# Substitutions in a nanobody against a bacterial lactoylglutathione lyase family protein

Target sequence: MGIKRLDNVAIVVESLDEAVGFFEKLGMSLDGRTMVQGDFADRTVGLSGIRSEIAVLKTPDGHSRVELTQYLQPEPIATAPSAPNQIGMHRLMFAVDDIEETIEHIGAEPLDGIANYEDTYRLCYLRGPSGIIVALAQEL

Starting nanobody, numbered sequentially along the chain: QVQLQESGGGLVQAGGSLRLSCAVSGISVSIALMYWYRQAPGKQRELVAIIDPDGETNYADSAKGRFTISRDNTKNTVYLQMDNLKPEDTAVYYCNAFFRSRFYWGQGTQVTVSS

Co-folded model of the target and the binder:
């Protein structure tokens, strides 16, 4: 018996409101927000005295979920924006109808330009919330 | 299929008490994070109380000392005992569960506190 699906990807963010706003503008819908704390939460993540707020967003087709967490306690560990060659999590990629319209709508900062794979795909890497990389793929 | 059904709302005079119930099916209240939220007209939904799987409780500042969240695992039901009610407590009260990265909401029950 193996994996059934990739259920969600979780991101710790500096500002939950900003991150929720980013993904909503991208086209995700907010499933809900809630506070997480207590001994059960502590044991789940392996920390003591946590107090965090989480938000879950889903794609329009309902298949993909992003879980965003803002730690109120303990203080979150600050990190530099992710570089494309940084070891670890690279990016989240979303398919969109139009890259330029999406960038303009969300006000995102491209890392560089739009890459074109003639007659097939266009790709663009953006700076996302809390310095993560978010990629847009436009199928042609 | 997870379902949450709130009951126990109504009209009460200031200083009075109400007990809200949330009957849950499809998941055990003992393994989920269970919440009460409320939403007054024209305002954002706000947290009132939390009970976690270990039975630990936490409250918003506005509820501390007046409200008590509890649960009955054999009835699979969560409660909100509301005492010393104030007109400011007038809102729709929602039961909420967070389990395995999913939110489940009830339809809400109206609480109206008259002065």
């Amino acid at each position: 018996m193996g994996i059934k699906r990739l259920d969600n990807v979780a991101i710790v963010v500096e500002s939950l409101d900003e991150a929720v706003g980013f993904f909503e503008k991208l086209g995700m819908s907010l499933d809900g927000r809630t506070m997480v704390q207590g001994d059960f939460a502590d044991r789940t993540v392996g920390l003591s005295g946590i107090r965090s707020e989480i938000a879950v967003l889903k794609t329009p087709d309902g298949h993909s979920r992003v879980e965003l967490t803002q730690y109120l306690q303990p203080e979150p560990i600050a990190t530099a924006p992710s570089a494309p060659n940084q070891i670890g999590m690279h990016r989240l990629m979303f398919a969109v109808d139009d890259i330029e319209e999406t960038i303009e709508h969300i006000g995102a900062e491209p890392l560089d330009g739009i890459a074109n794979y003639e007659d097939t795909y266009r790709l663009c890497y953006l700076r996302g919330p809390s310095g993560i990389i978010v990629a847009l793929a436009q199928e042609l | 299929q997870v379902q949450l059904q709130e009951s126990g709302g109504g009209l009460v005079q200031a200083g009075g008490s109400l007990r809200l119930s949330c009957a849950v099916s499809g998941i055990s209240v003992s393994i989920a994070l269970m919440y009460w939220y409320r939403q007054a007209p024209g305002k954002q939904r706000e947290l009132v109380a939390i009970i976690d799987p270990d039975g630990e409780t936490n409250y918003a500042d506005s509820a501390k000392g007046r409200f008590t969240i509890s649960r009955d695992n054999t009835k699979n039901t969560v409660y909100l005992q509301m005492d010393n009610l104030k007109p400011e407590d007038t809102a729709v009260y929602y039961c909420n569960a967070f389990f395995r990265s999913r939110f489940y909401w009830g339809q809400g029950t109206q609480v109206t506190v008259s002065s």

All structures and outcomes described here were computed, and none was measured in an experiment.

## Asp54 to Tyr and Phe103 to Leu

Against the starting design, this mutant was predicted to win on affinity, and it became the parent for further substitutions. In CDR2, Asp54 had formed a salt bridge with the target's Arg43, whereas Tyr54 packed against its Asp39, Phe40 and Arg43. In CDR3, Leu103 kept the contacts with target Gly32, Arg33, Thr34 and Val56, trading Asp31 for Ile54. The binder's Tyr37 and Asp52 also gained hydrogen bonds to the target backbone. A closer overall fit may have outweighed the lost salt bridge, but neither substitution could be credited alone.

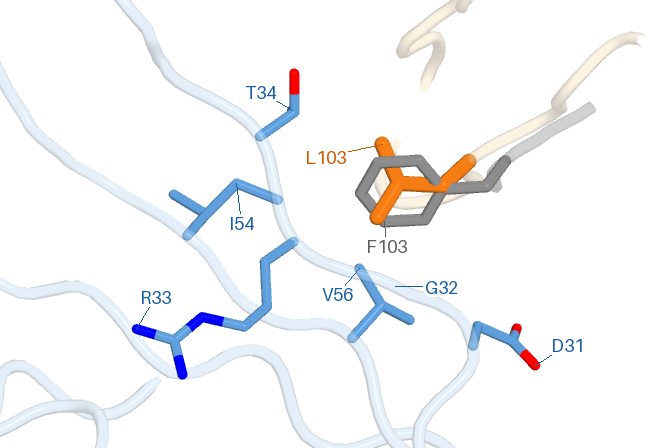
Phe103 to Leu beside target Gly32, Thr34, Ile54 and Val56, with the old side chain gray, the new one orange and target residues blue. Throughout, dashed lines are the polar contacts of just the one model drawn; some don't hold up in repeat predictions, and the text doesn't count them.

## Asp52 to Glu

Predicted binding under this CDR2 substitution was severely impaired, and the parent was kept. Asp52 had hydrogen-bonded to the backbone of target Asp39 and Phe40 and packed against Phe40. The mutant could not be placed reliably on the target. Since the charge was unchanged, the extra methylene probably pushed the carboxylate beyond its backbone partners.

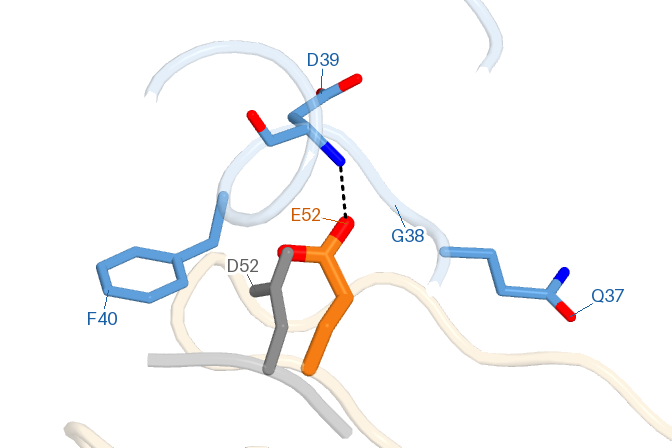
Asp52 to Glu beside target Gly38, Asp39 and Phe40.

## Leu103 to Trp

Modelled binding, given tryptophan at 103, dropped steeply, so leucine stayed. Leu103 had rested on the target's strands at Gly32, Arg33, Thr34, Ile54 and Val56, while the mutant gave no dependable complex. Phenylalanine had fitted here, which suggested that the problem was the bulk of the indole rather than aromatic character.

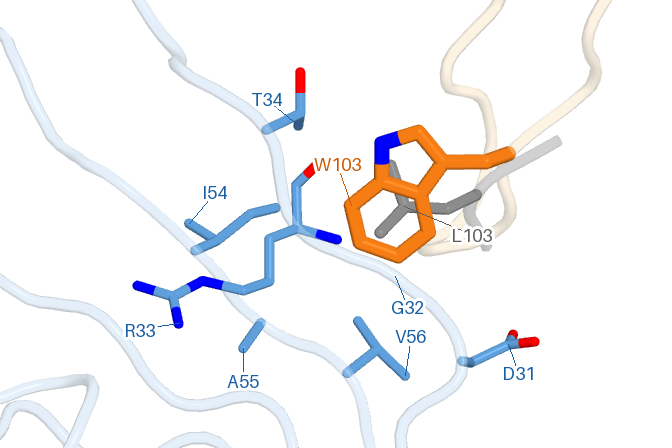
Leu103 to Trp beside target Gly32, Thr34, Ile54 and Val56.

## Phe98 to Leu and Ser101 to Pro

Relative to the parent, these CDR3 substitutions made the nanobody a poorer predicted binder, and both were dropped. Leu98 still touched target Thr34 and Ile54 but no longer reached Val36. Pro101 packed against target Asp7, Asn8 and Arg65, without serine's hydrogen bonds to Asn8 and Glu67. The binder's Asp52 also lost its bond to the target's Asp39 backbone. New contacts, including a salt bridge from binder Arg100 to target Glu67, apparently did not compensate.

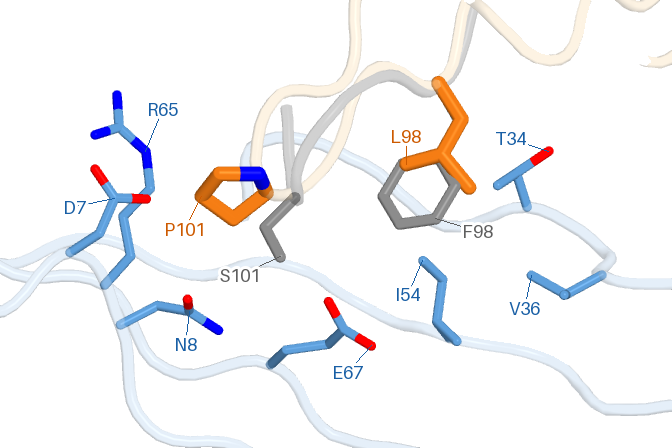
Ser101 to Pro and Phe98 to Leu beside target Asn8, Val36, Ile54 and Glu67.

## Asp52 to Arg

With arginine at 52, the binder was expected to grip the target far more loosely than the parent, which was retained. No credible binding position emerged. Arginine is long and cannot accept hydrogen bonds as aspartate does. Taken with the glutamate result, this suggested that the target backbone at Asp39 and Phe40 suited a short acceptor.

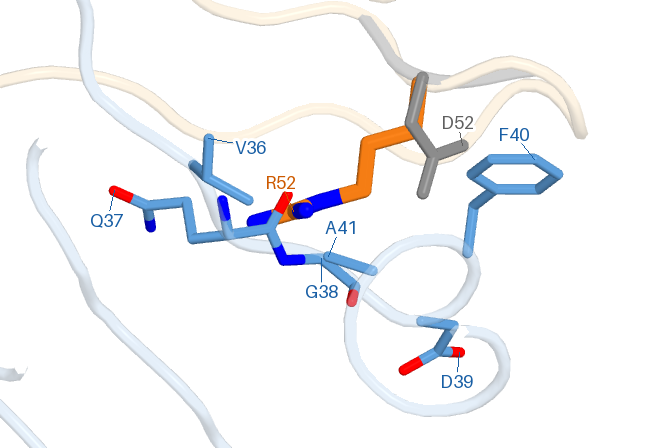
Asp52 to Arg, laid onto the parent's pose, beside target Gly38, Asp39 and Phe40.

## Leu33 to Val and Tyr35 to Gly

Against the parent, this CDR1 mutant lost heavily on predicted affinity and was discarded. Its placement on the target was uncertain. Leu33 had only grazed target Gln37 and Phe40, but Tyr35 had packed against Thr34 and Met35 and hydrogen-bonded to the Met35 backbone. Removing the tyrosine side chain was the likelier cause, though it was not tested alone.

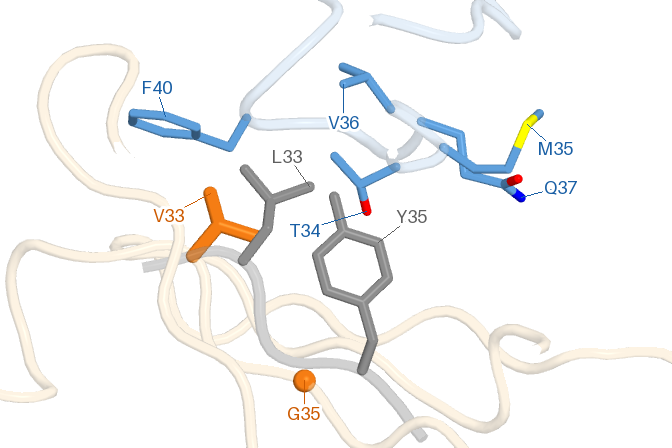
Tyr35 to Gly and Leu33 to Val beside target Thr34, Met35, Gln37 and Phe40.

## Pro53 to Arg and Glu56 to Asp

Computed binding under this CDR2 pair was badly impaired, with no trustworthy complex, so the parent stood. Pro53 had packed against target Phe40. Glu56 had touched target Asp39 and hydrogen-bonded to its backbone, despite their like charges. Arginine may have disturbed a turn that proline held in shape, or the shorter aspartate may have fallen out of hydrogen-bonding reach.

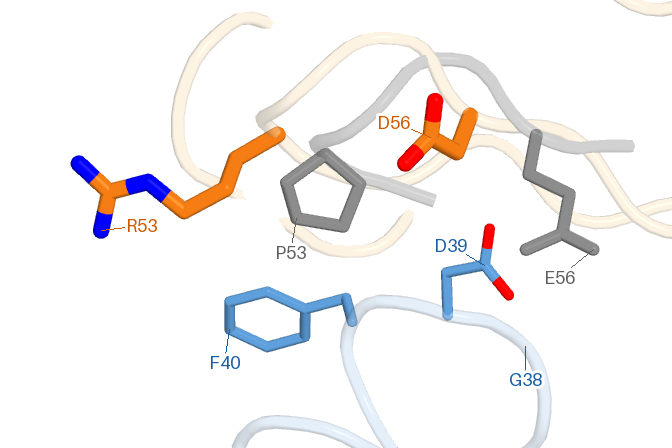
Glu56 to Asp and Pro53 to Arg beside target Gly38, Asp39 and Phe40.

## Glu56 to Lys and Leu103 to Ile

Predicted binding, given these substitutions, rose, and the mutant became the parent. Lys56 formed a salt bridge with target Asp39, where glutamate had placed one negative charge near another. Ile103 touched the same target residues as leucine. Elsewhere, binder Asp52 gained contact with target Gly38, while binder Asn58 lost its hydrogen bond to target Gln37. The charge reversal was the more plausible source of the gain, although isoleucine could have contributed.

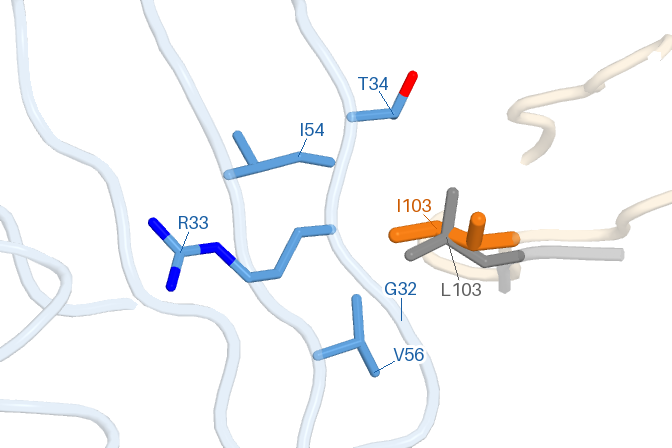
Leu103 to Ile beside target Gly32, Thr34, Ile54 and Val56.

## Asn96 to Arg and Arg100 to Tyr

Relative to the parent, these CDR3 changes made the nanobody a much poorer binder in the model, and neither was kept. The mutant found no convincing position. Asn96 had hydrogen-bonded to target Thr34, whereas Arg100 had merely brushed target Asp7. Crowding by a long arginine near Thr34 was one possible explanation, but the tyrosine could not be ruled out.

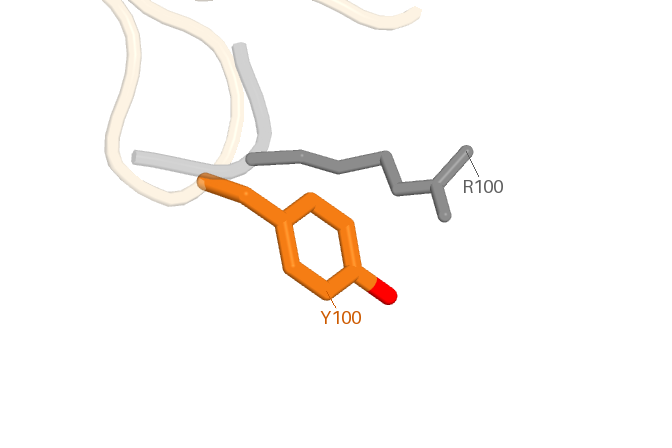
Arg100 to Tyr, laid onto the parent's pose, with no target residue near enough to be drawn.

## Asn58 to Ile

With isoleucine at this CDR2 position, the binder was predicted to grip the target more tightly, making it the new parent. Both side chains packed against target Gln37, and the binder's Ile50 lost its contact there, so the contacts did not readily explain the gain. Asn58 had already lost its hydrogen bond, and a nonpolar side chain may have been cheaper to bury than an unpaired amide.

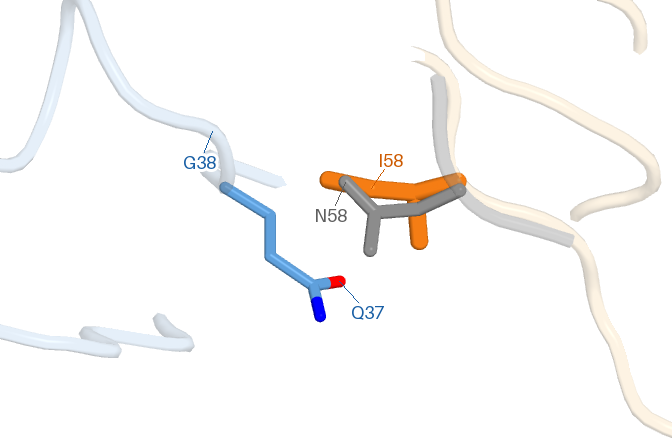
Asn58 to Ile beside target Gln37 and Gly38.

## Ile58 to Asn and Phe98 to Glu

Against the parent, this mutant was computed to lose by a wide margin on affinity, and it was set aside. It yielded no reliable complex. Asn58 simply restored the previous parent, which had been placed well, so the collapse pointed to Glu98. Phe98 had covered target Thr34, Val36 and Ile54, a largely nonpolar patch that would probably compensate poorly for stripping water from a carboxylate.

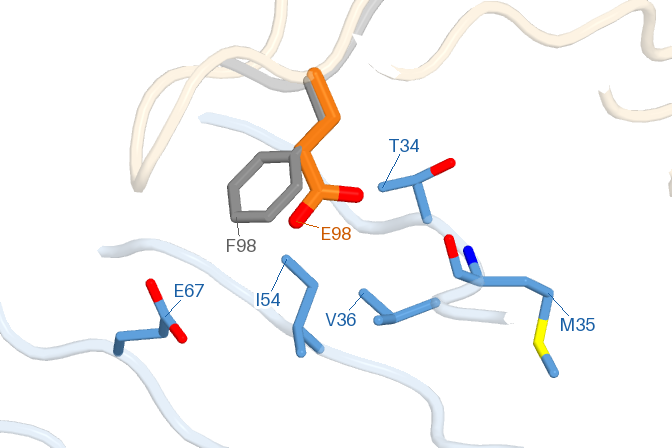
Phe98 to Glu, laid onto the parent's pose, beside target Thr34, Val36, Ile54 and Glu67.

## Lys56 to Glu and Ser101 to Gly

Modelled binding under these substitutions was impaired, and the parent remained. Lys56, by now only packing against target Asp39, gave way to a glutamate that regained the backbone hydrogen bond but also the like-charge pairing. Gly101 lacked serine's hydrogen bonds to target Asn8 and Glu67 and made only faint contact. Either change could have accounted for the decline.

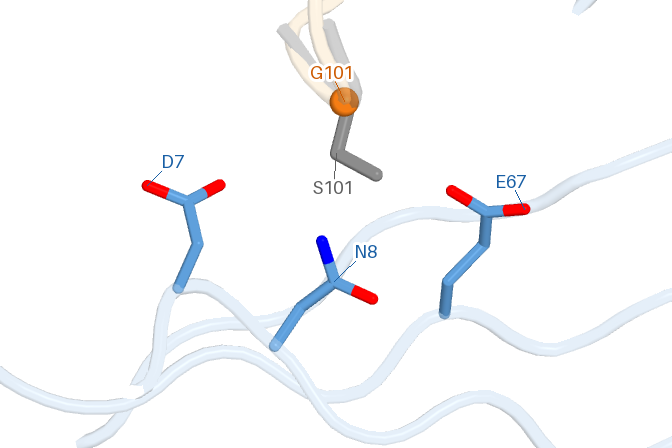
Ser101 to Gly beside target Asp7, Asn8 and Glu67.

## Lys56 to Leu

Expected binding, given leucine at 56, dropped, so lysine was retained. Leu56 still packed against target Asp39 and also reached Gly38, yet the added contact brought no net benefit. This suggested that a positive charge near Asp39 helped even without a well-formed salt bridge.

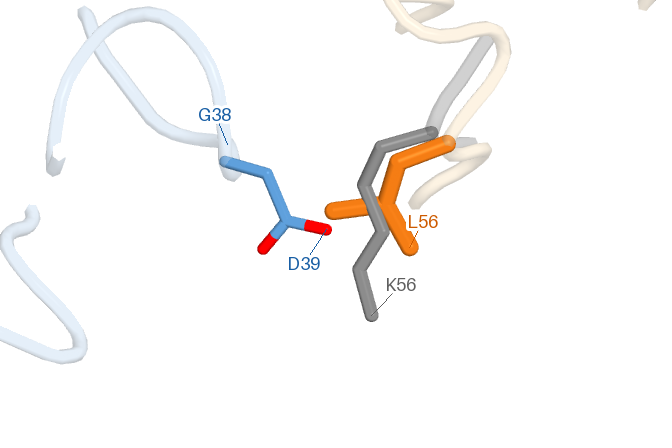
Lys56 to Leu beside target Gly38 and Asp39.

## Ile103 to Thr

Relative to the parent, threonine at 103 made the nanobody a far poorer predicted binder and was rejected. Ile103 had packed against target Gly32, Arg33, Thr34 and Val56, but Thr103 reached only Gly32. Both are branched at the beta carbon, so the site seemed to depend on isoleucine's greater size and nonpolar surface.

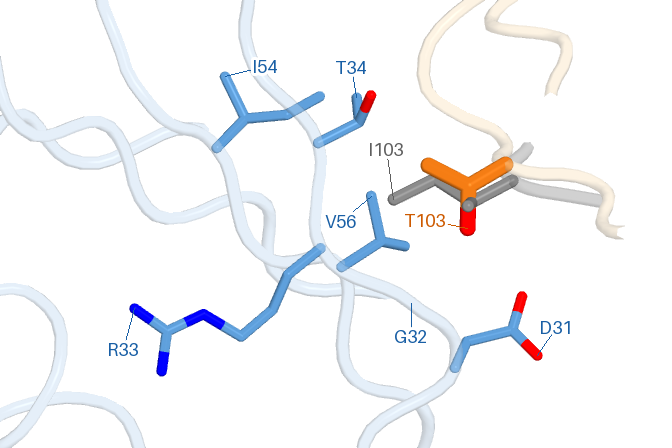
Ile103 to Thr beside target Gly32, Arg33, Thr34 and Val56.

## Leu33 to Asn and Phe98 to Tyr

With these substitutions, the binder was expected to grip the target about as tightly as the parent, which stayed in place. Asn33, like leucine, hardly met the target. Tyr98 preserved the packing on target Thr34, Val36 and Ile54 and added a hydrogen bond to Glu67. That bond may only have repaid the cost of desolvating the hydroxyl, or the two substitutions may have offset each other.

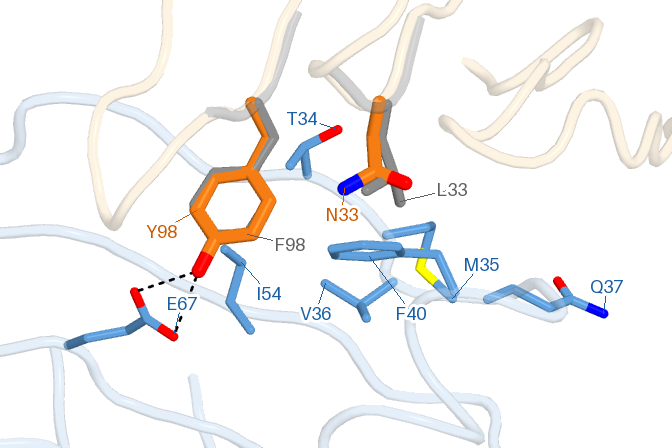
Phe98 to Tyr and Leu33 to Asn beside target Val36, Gln37, Ile54 and Glu67.

## The resulting design

The best design carried Tyr54, Lys56, Ile58 and Ile103. Its interface was modelled with confidence, and it was predicted to bind far better than the starting nanobody.

Final sequence: QVQLQESGGGLVQAGGSLRLSCAVSGISVSIALMYWYRQAPGKQRELVAIIDPYGKTIYADSAKGRFTISRDNTKNTVYLQMDNLKPEDTAVYYCNAFFRSRIYWGQGTQVTVSS

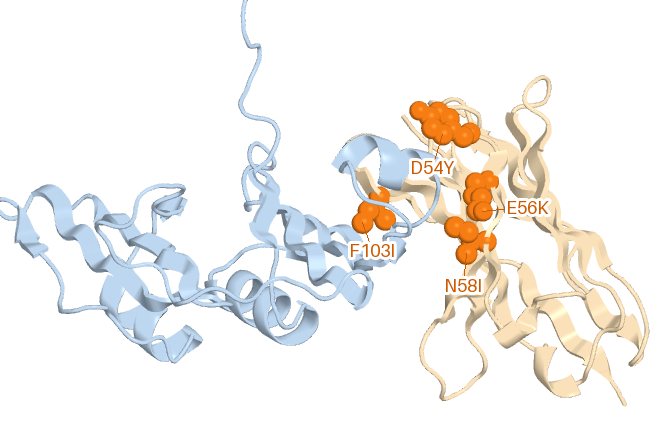
The whole final complex, with the target pale blue, the binder pale orange and side chains that differ from the start as orange spheres.

## What the predictions favored for this target

On the target's strands, the predictions favored a medium-sized hydrophobic side chain, isoleucine or leucine, at binder position 103, and an aromatic ring at 98 over target Thr34, Val36 and Ile54. The binder's Tyr35, Tyr37 and Asn96 supplied hydrogen bonds around target Thr34 and Met35. Binder Ser101 bonded to target Asn8 and Glu67, and binder Arg102 paired with target Asp7.

Along target Gln37 to Phe40, they favored a short aspartate at binder position 52, a positive lysine at 56 and a nonpolar isoleucine at 58, with Pro53 and Tyr54 against the target's Phe40.

The clearest things to avoid in the binder were longer side chains at 52, tryptophan or threonine at 103, glutamate at 98 and, less severely, leucine at 56. Mutants lacking Tyr35, Pro53, Asn96 or Ser101 also scored poorly in prediction, but each carried another substitution, so the case for keeping those residues was less direct.